Scientist: The target is a TIGR03067 domain-containing protein from Planctomycetota, possibly just one domain of it.

Its sequence is: MHRLICVLLLAGACLAAQPSEEAVKKELKLFQGKWEAVAAQGFDGKAPTAVELQLTMLIIEGEKFTMKTGSLDIKATFTVDPTKKPKHIDVFFGDGKDNVMRGIYEIKGDMRKSCFAEPGKDRPDKFRKEKGFMTMEWRQAK

The starting design, a 64-residue minibinder, is: MKYTDEEIKEIIKKFPFLQDALFTFYVAQHIPGPPTPEERKRLEEEFQEEMIEKVREILEKADQ

Backbone model:
Amino acid sequence: MHRLICVLLLAGACLAAQPSEEAVKKELKLFQGKWEAVAAQGFDGKAPTAVELQLTMLIIEGEKFTMKTGSLDIKATFTVDPTKKPKHIDVFFGDGKDNVMRGIYEIKGDMRKSCFAEPGKDRPDKFRKEKGFMTMEWRQAK
Amino acid sequence: MKYTDEEIKEIIKKFPFLQDALFTFYVAQHIPGPPTPEERKRLEEEFQEEMIEKVREILEKADQ
């Protein structure tokens, strides 16, 4: 009896470790559309100029994003896990699973912020404005 | 009108945040995981050359 209860608890814990497809799809709806850059800090600890912020827009369609910087486009795909605290986001720049920026994010209304480690490095456990992490703050455009 | 490499480098210097971000993404597109110091230096040189050519193309297209 005690062992059966332990097995059921372990099975429940395993199921709770992965986000449902429904939870992910619901969360992705909050990402959709155009986002204007409000603030940022690069991996080198430096912030963009006002012109750099003005030139930067993010377009999100499904699990694909396109960062536009004037006439330059950078495309990537991303996944989220909204069941984590803070919520997890991974950005993939290629087909390999090891070519990923691991980060955290928060969405409040029309504002979204994120914090990423460098590609291949461990995910940050909290928002950090320091060297080795990239922070971005976006406002949803109308 | 043609733009020299030096002129284009001066333009690129005005966008230090974007240059750093774009280089990081470039590295992620070309190798798995963190680069060695030797790989980073090689990739920095390749990226700088590609950025100069890309910016030249944009400027020359805009002039037409």

What is the site like?

Colleague: The target offers strands bearing hydrophobic residues such as M67, I74 and M136, a helical stretch with E52 and L55, and loops carrying D44, P48 and F93. None of these binders has been made or tested, so structures and outcomes alike are predictions.

Scientist: Would the binder replacement F17E change binding relative to the starting design?

Colleague: Yes, predicted binding is far weaker. F17, in the binder's second helix, rests against target A40, Q41, G42 and P48, and its backbone hydrogen-bonds to target E52. Glutamate yields no reliable pose, plausibly because it puts a charge where a nonpolar ring fits.

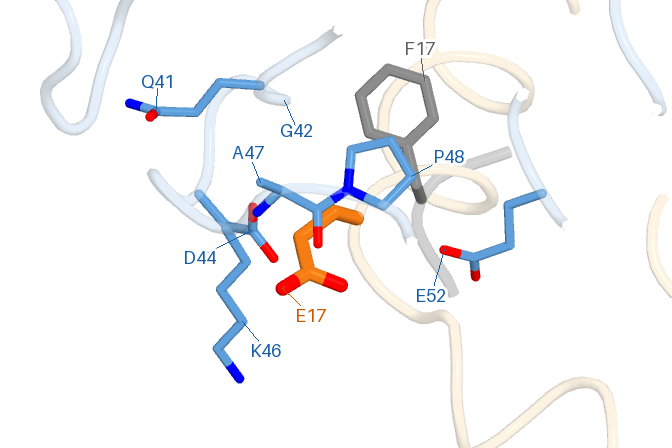
Binder replacement F17E near target Q41, G42, P48 and E52, with the old side chain gray, the new one orange and target residues blue. Dashes in these pictures mark polar contacts in a single prediction; the description keeps to bonds found in a majority of the models.

Scientist: Should F25Y be considered a gain-of-binding variant?

Colleague: No, it is predicted to be neutral. Binder F25, on the same helix, touches target M67, I74, F93 and M101. Tyrosine keeps I74 and F93 but loses the methionines, while binder F17 picks up target M134 and M136. Gains and losses may cancel, and the starting design remains the current lead.

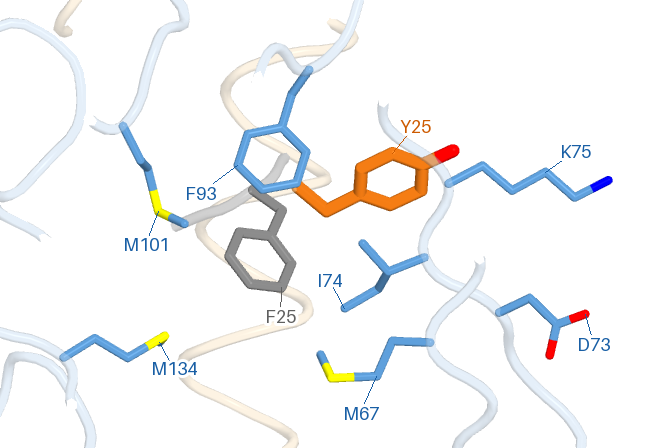
F25Y beside target M67, I74, F93 and M101.

Scientist: Does F17Y+F25L leave binding unchanged?

Colleague: No, predicted binding drops sharply, and the binder finds no dependable placement. One replacement adds a hydroxyl to the ring near target P48, and the other removes the ring near target F93. This trial cannot apportion the blame.

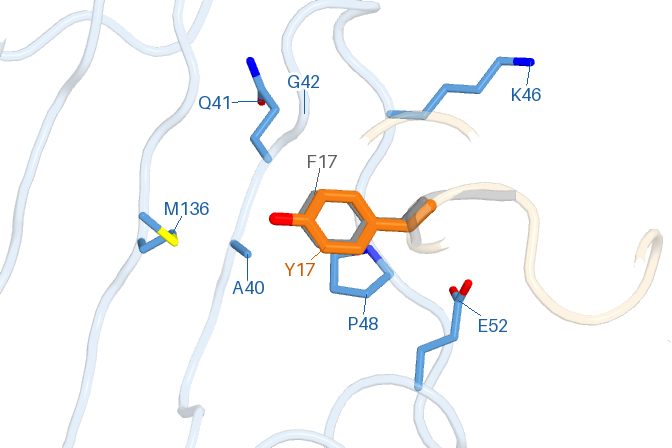
F17Y near target A40, Q41, G42 and P48.

Scientist: Would A28Q bind any differently from the current lead?

Colleague: Yes, more weakly, by prediction. Binder A28, late in the second helix, nestles against target F93 and P119, with a backbone hydrogen bond to N99. Glutamine leaves the pose uncertain. Its polar amide may be a poor match for those nonpolar neighbors.

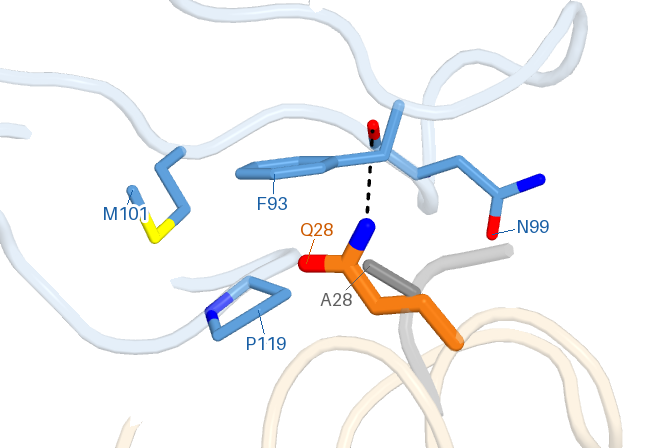
A28Q among target F93, N99 and P119.

Scientist: Is Q29W a gain-of-binding replacement?

Colleague: No, computed binding is about the same. Binder Q29 touches target F93, and tryptophan keeps that contact while reaching G94. The extra surface brings no evident benefit, so glutamine stays.

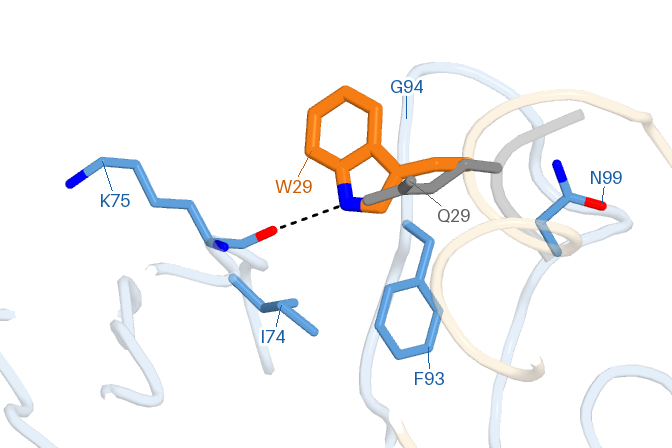
Q29W near target F93 and G94.

Scientist: Does binding stay the same with F17S?

Colleague: No, it is predicted to fall a long way, with no trustworthy pose. Serine is too small to cover the target surface from A40 to P48 as phenylalanine does. Since it is uncharged, losing the ring itself seems costly.

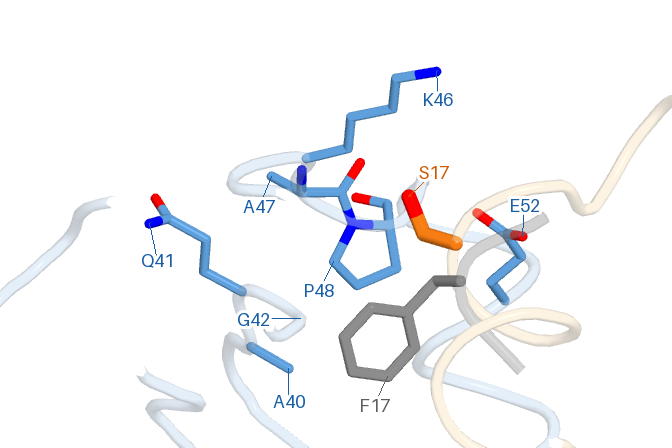
F17S near target A40, Q41, G42 and P48.

Scientist: Would L18H alter how the binder holds the target?

Colleague: Yes, it is predicted to bind more strongly. Binder L18 lies against target E52 and T69, with a backbone hydrogen bond to E52. Histidine preserves these and adds hydrogen bonds to target T56 and the E52 backbone. A polar ring seems to suit this polar patch, even though binder F25 loses its methionine contacts. L18H is carried into the current lead.

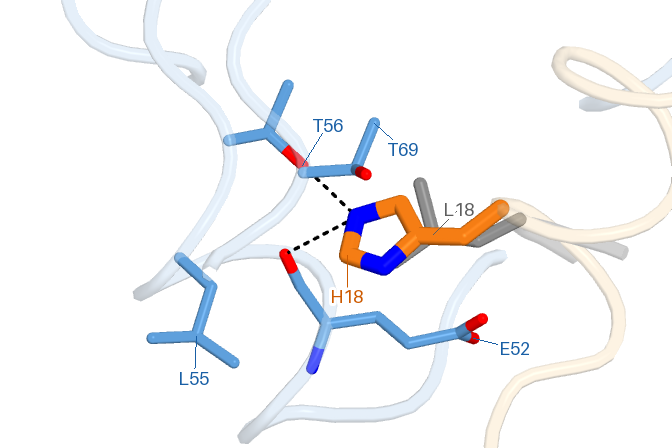
L18H with target E52, L55, T56 and T69.

Scientist: Should we count L22T+A28Y as gaining binding?

Colleague: No, it shows a large predicted loss. In the second helix, binder L22 touches target L72 and I74, whereas threonine reaches only L72. Tyrosine at 28 retains alanine's contacts with target F93 and N99 and adds P119. Lost hydrophobic contact or crowding could be responsible, but neither replacement is isolated.

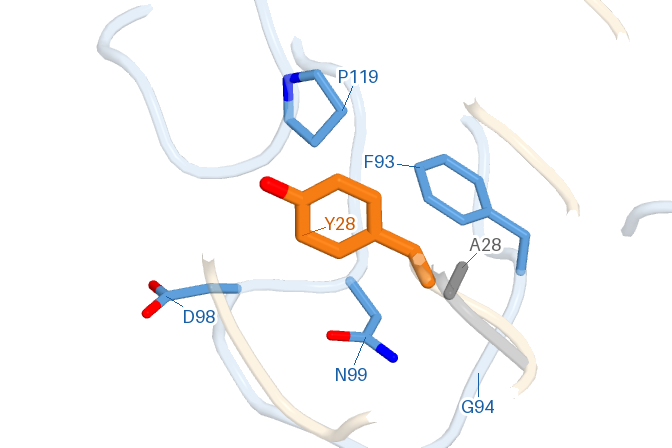
A28Y beside target F93, N99 and P119.

Scientist: Does D20E leave binding as it is?

Colleague: Yes, essentially unchanged in the prediction. Binder D20, in the second helix, only grazes target G42 and F43. The longer glutamate settles against them and hydrogen-bonds to the backbone of F43 and D44, but also approaches D44's negative charge. Repulsion might offset the new bonds, and the lead keeps aspartate.

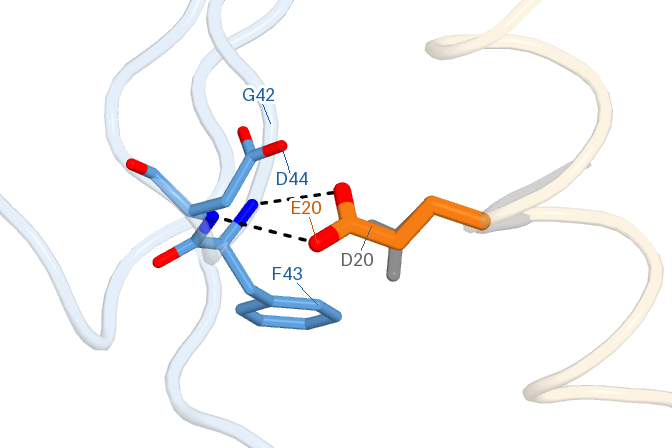
D20E next to target G42, F43 and D44.

Scientist: Would F17N make a difference to binding?

Colleague: Yes, predicted binding is much weaker. In the current lead, binder F17 reaches target M67, M134 and M136 as well as its original partners. Asparagine gives no credible pose. As with glutamate and serine, a polar side chain apparently cannot stand in for the hydrophobic ring.

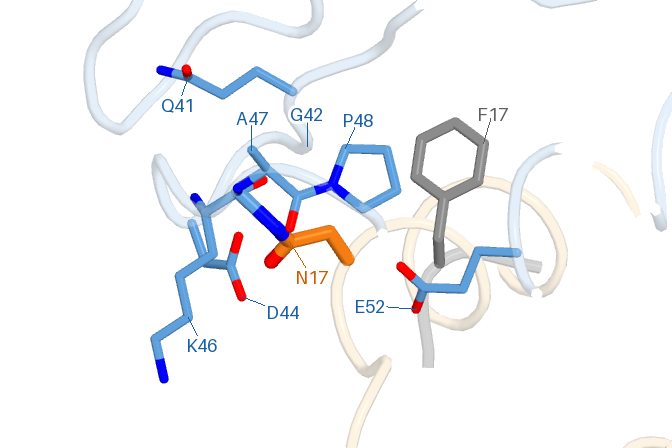
F17N near target Q41, G42, P48 and E52.

Scientist: Does I31V+E53P qualify as a gain-of-binding variant?

Colleague: Yes, it is predicted to gain binding, and the pair joins the current lead. Binder I31, in a loop, has a backbone hydrogen bond to target N99 that is gone with valine. Position 53, in the binder's third helix, makes no lasting target contact as either residue.

The pose shifts, however. Binder F15 meets target V51 and binder P16 meets K46 and T49, while binder L22 leaves L72 and I74. Proline can bend a helix, which might reposition the binder, but the contacts don't establish the cause, and neither replacement can be credited alone.

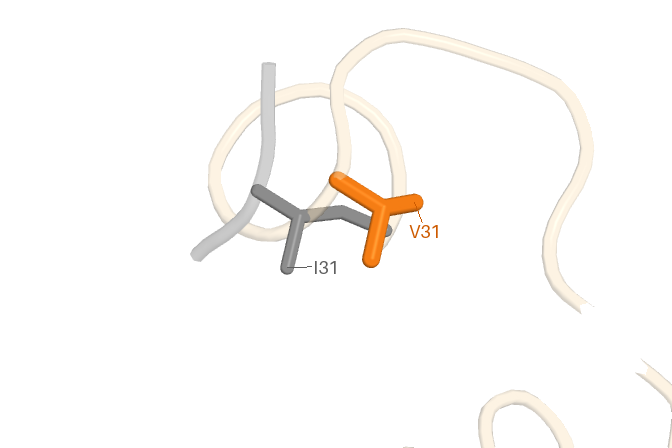
I31V, with the old binder laid onto the new pose and no target residue close enough to be drawn.

Scientist: On this lead, does F25Y leave binding unchanged?

Colleague: No, predicted binding goes far down, and no convincing pose emerges. Binder F25 now sits against target F93, M101 and M134. The hydroxyl tolerated in the starting design may have no room or bonding partner in the shifted arrangement. A replacement's effect can depend on the design it enters.

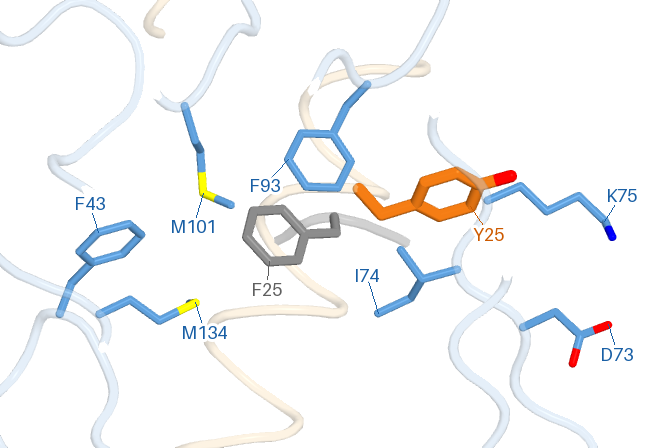
F25Y near target F93, M101 and M134.

Scientist: Would A28L+E50Y bind differently from the current lead?

Colleague: No, hardly differently in the prediction. Leucine at binder 28 extends alanine's contact with target F93 to N99 and P119. Binder E50, in the third helix, touches target S71 and L72 and bonds backbone to backbone with S71; tyrosine keeps that bond and the L72 contact. Position 28 can evidently hold more than alanine here, but the pair is not kept.

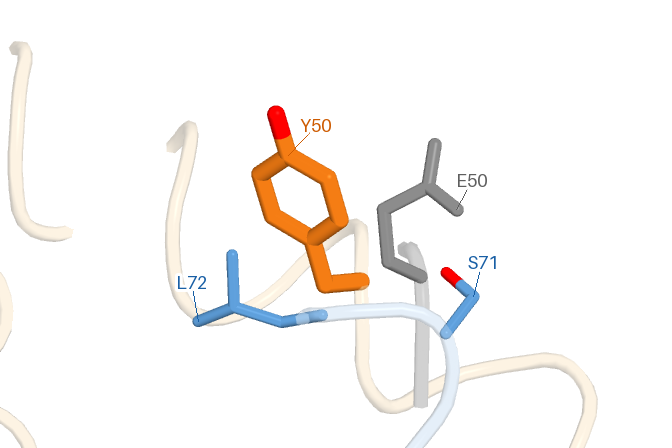
E50Y beside target S71 and L72.

Scientist: Should E50Q be considered a gain in binding?

Colleague: No, the computed effect is neutral. Glutamine retains the backbone bond to target S71 and the contact with L72. The negative charge at binder 50 appears dispensable, though the lead keeps it.

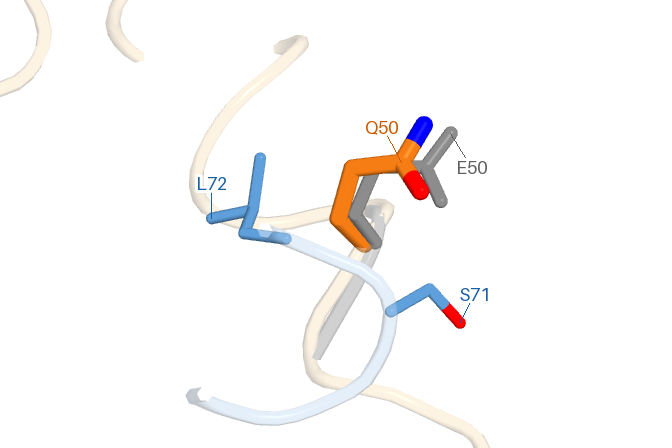
E50Q beside target S71 and L72.

Scientist: Is binding unchanged with E50G+M51F?

Colleague: No, it is predicted to go down. Glycine still hydrogen-bonds to target S71 but loses L72. Next door, binder M51 touches target L55, and phenylalanine adds T69, while binder H18 loses its hydrogen bond to T69. Glycine may loosen the helix, or the ring may disturb H18; the trial doesn't separate them.

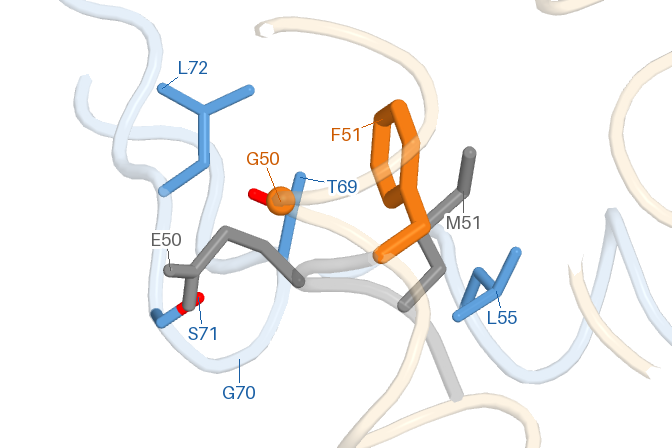
E50G+M51F near target L55, T69, S71 and L72.

Scientist: Would D20E change binding in the present lead?

Colleague: Yes, predicted binding is stronger, so D20E is carried forward. Both aspartate and glutamate sit near the like charge of target D44, and no new contact appears. The contacts don't explain why the replacement helps here when it was neutral before.

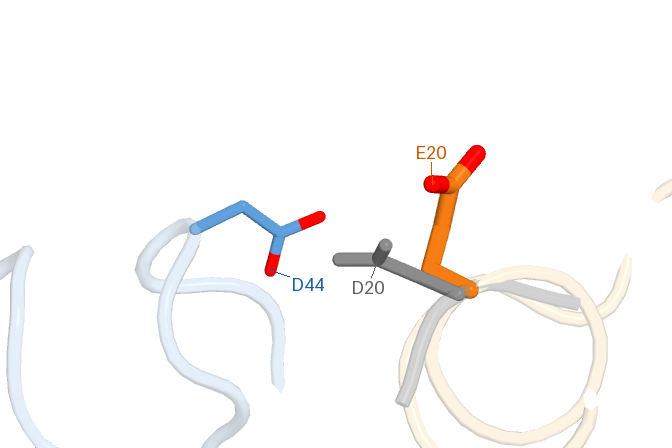
D20E near target D44.

Scientist: Should H18T be considered a gain-of-binding variant?

Colleague: No, it loses a great deal of predicted binding. Binder H18 hydrogen-bonds to target E52, T56 and T69 and leans against L55. Of those partners, threonine keeps only E52. Polarity alone seems insufficient: leucine has size without side-chain hydrogen bonds, threonine has a hydroxyl but little reach, and histidine offers both reach and bonding.

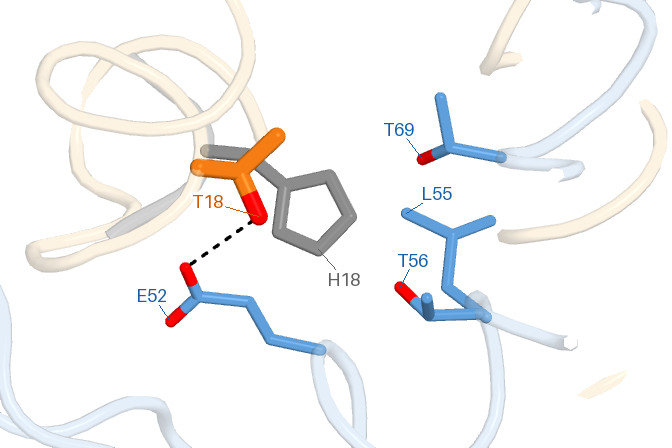
H18T with target E52, L55, T56 and T69.

Scientist: Which design is best overall?

Colleague: The one carrying L18H+D20E+I31V+E53P. It is predicted to bind far better than the start, with a confidently modelled interface.

Its sequence is: MKYTDEEIKEIIKKFPFHQEALFTFYVAQHVPGPPTPEERKRLEEEFQEEMIPKVREILEKADQ

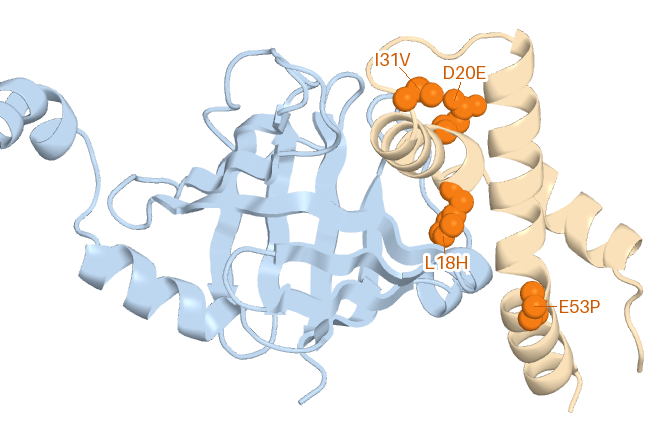
The final complex, with the target pale blue, the binder pale orange and side chains that differ from the start as orange spheres.

Scientist: What does this target want from a binder?

Colleague: The predictions favor an interface built around the binder's second helix: phenylalanine at 17 against target A40, Q41, G42, P48 and M136; histidine at 18 bonding to target E52, T56 and T69; and phenylalanine at 25 against target F93, M101 and M134. In the final pose, the third helix adds contacts with target L55 and L72 and a backbone bond to S71. That design favors glutamate over aspartate at binder 20, with V31 and P53 kept as a pair.

Binder positions 29 and 50 tolerate some change without predicted gain, so extra contact alone is no guarantee. The predictions argue against polar or charged replacements at 17, threonine at 18, tyrosine at 25 in the shifted pose, and glutamine at 28. They also disfavor F17Y+F25L, L22T+A28Y and E50G+M51F, though only as combinations.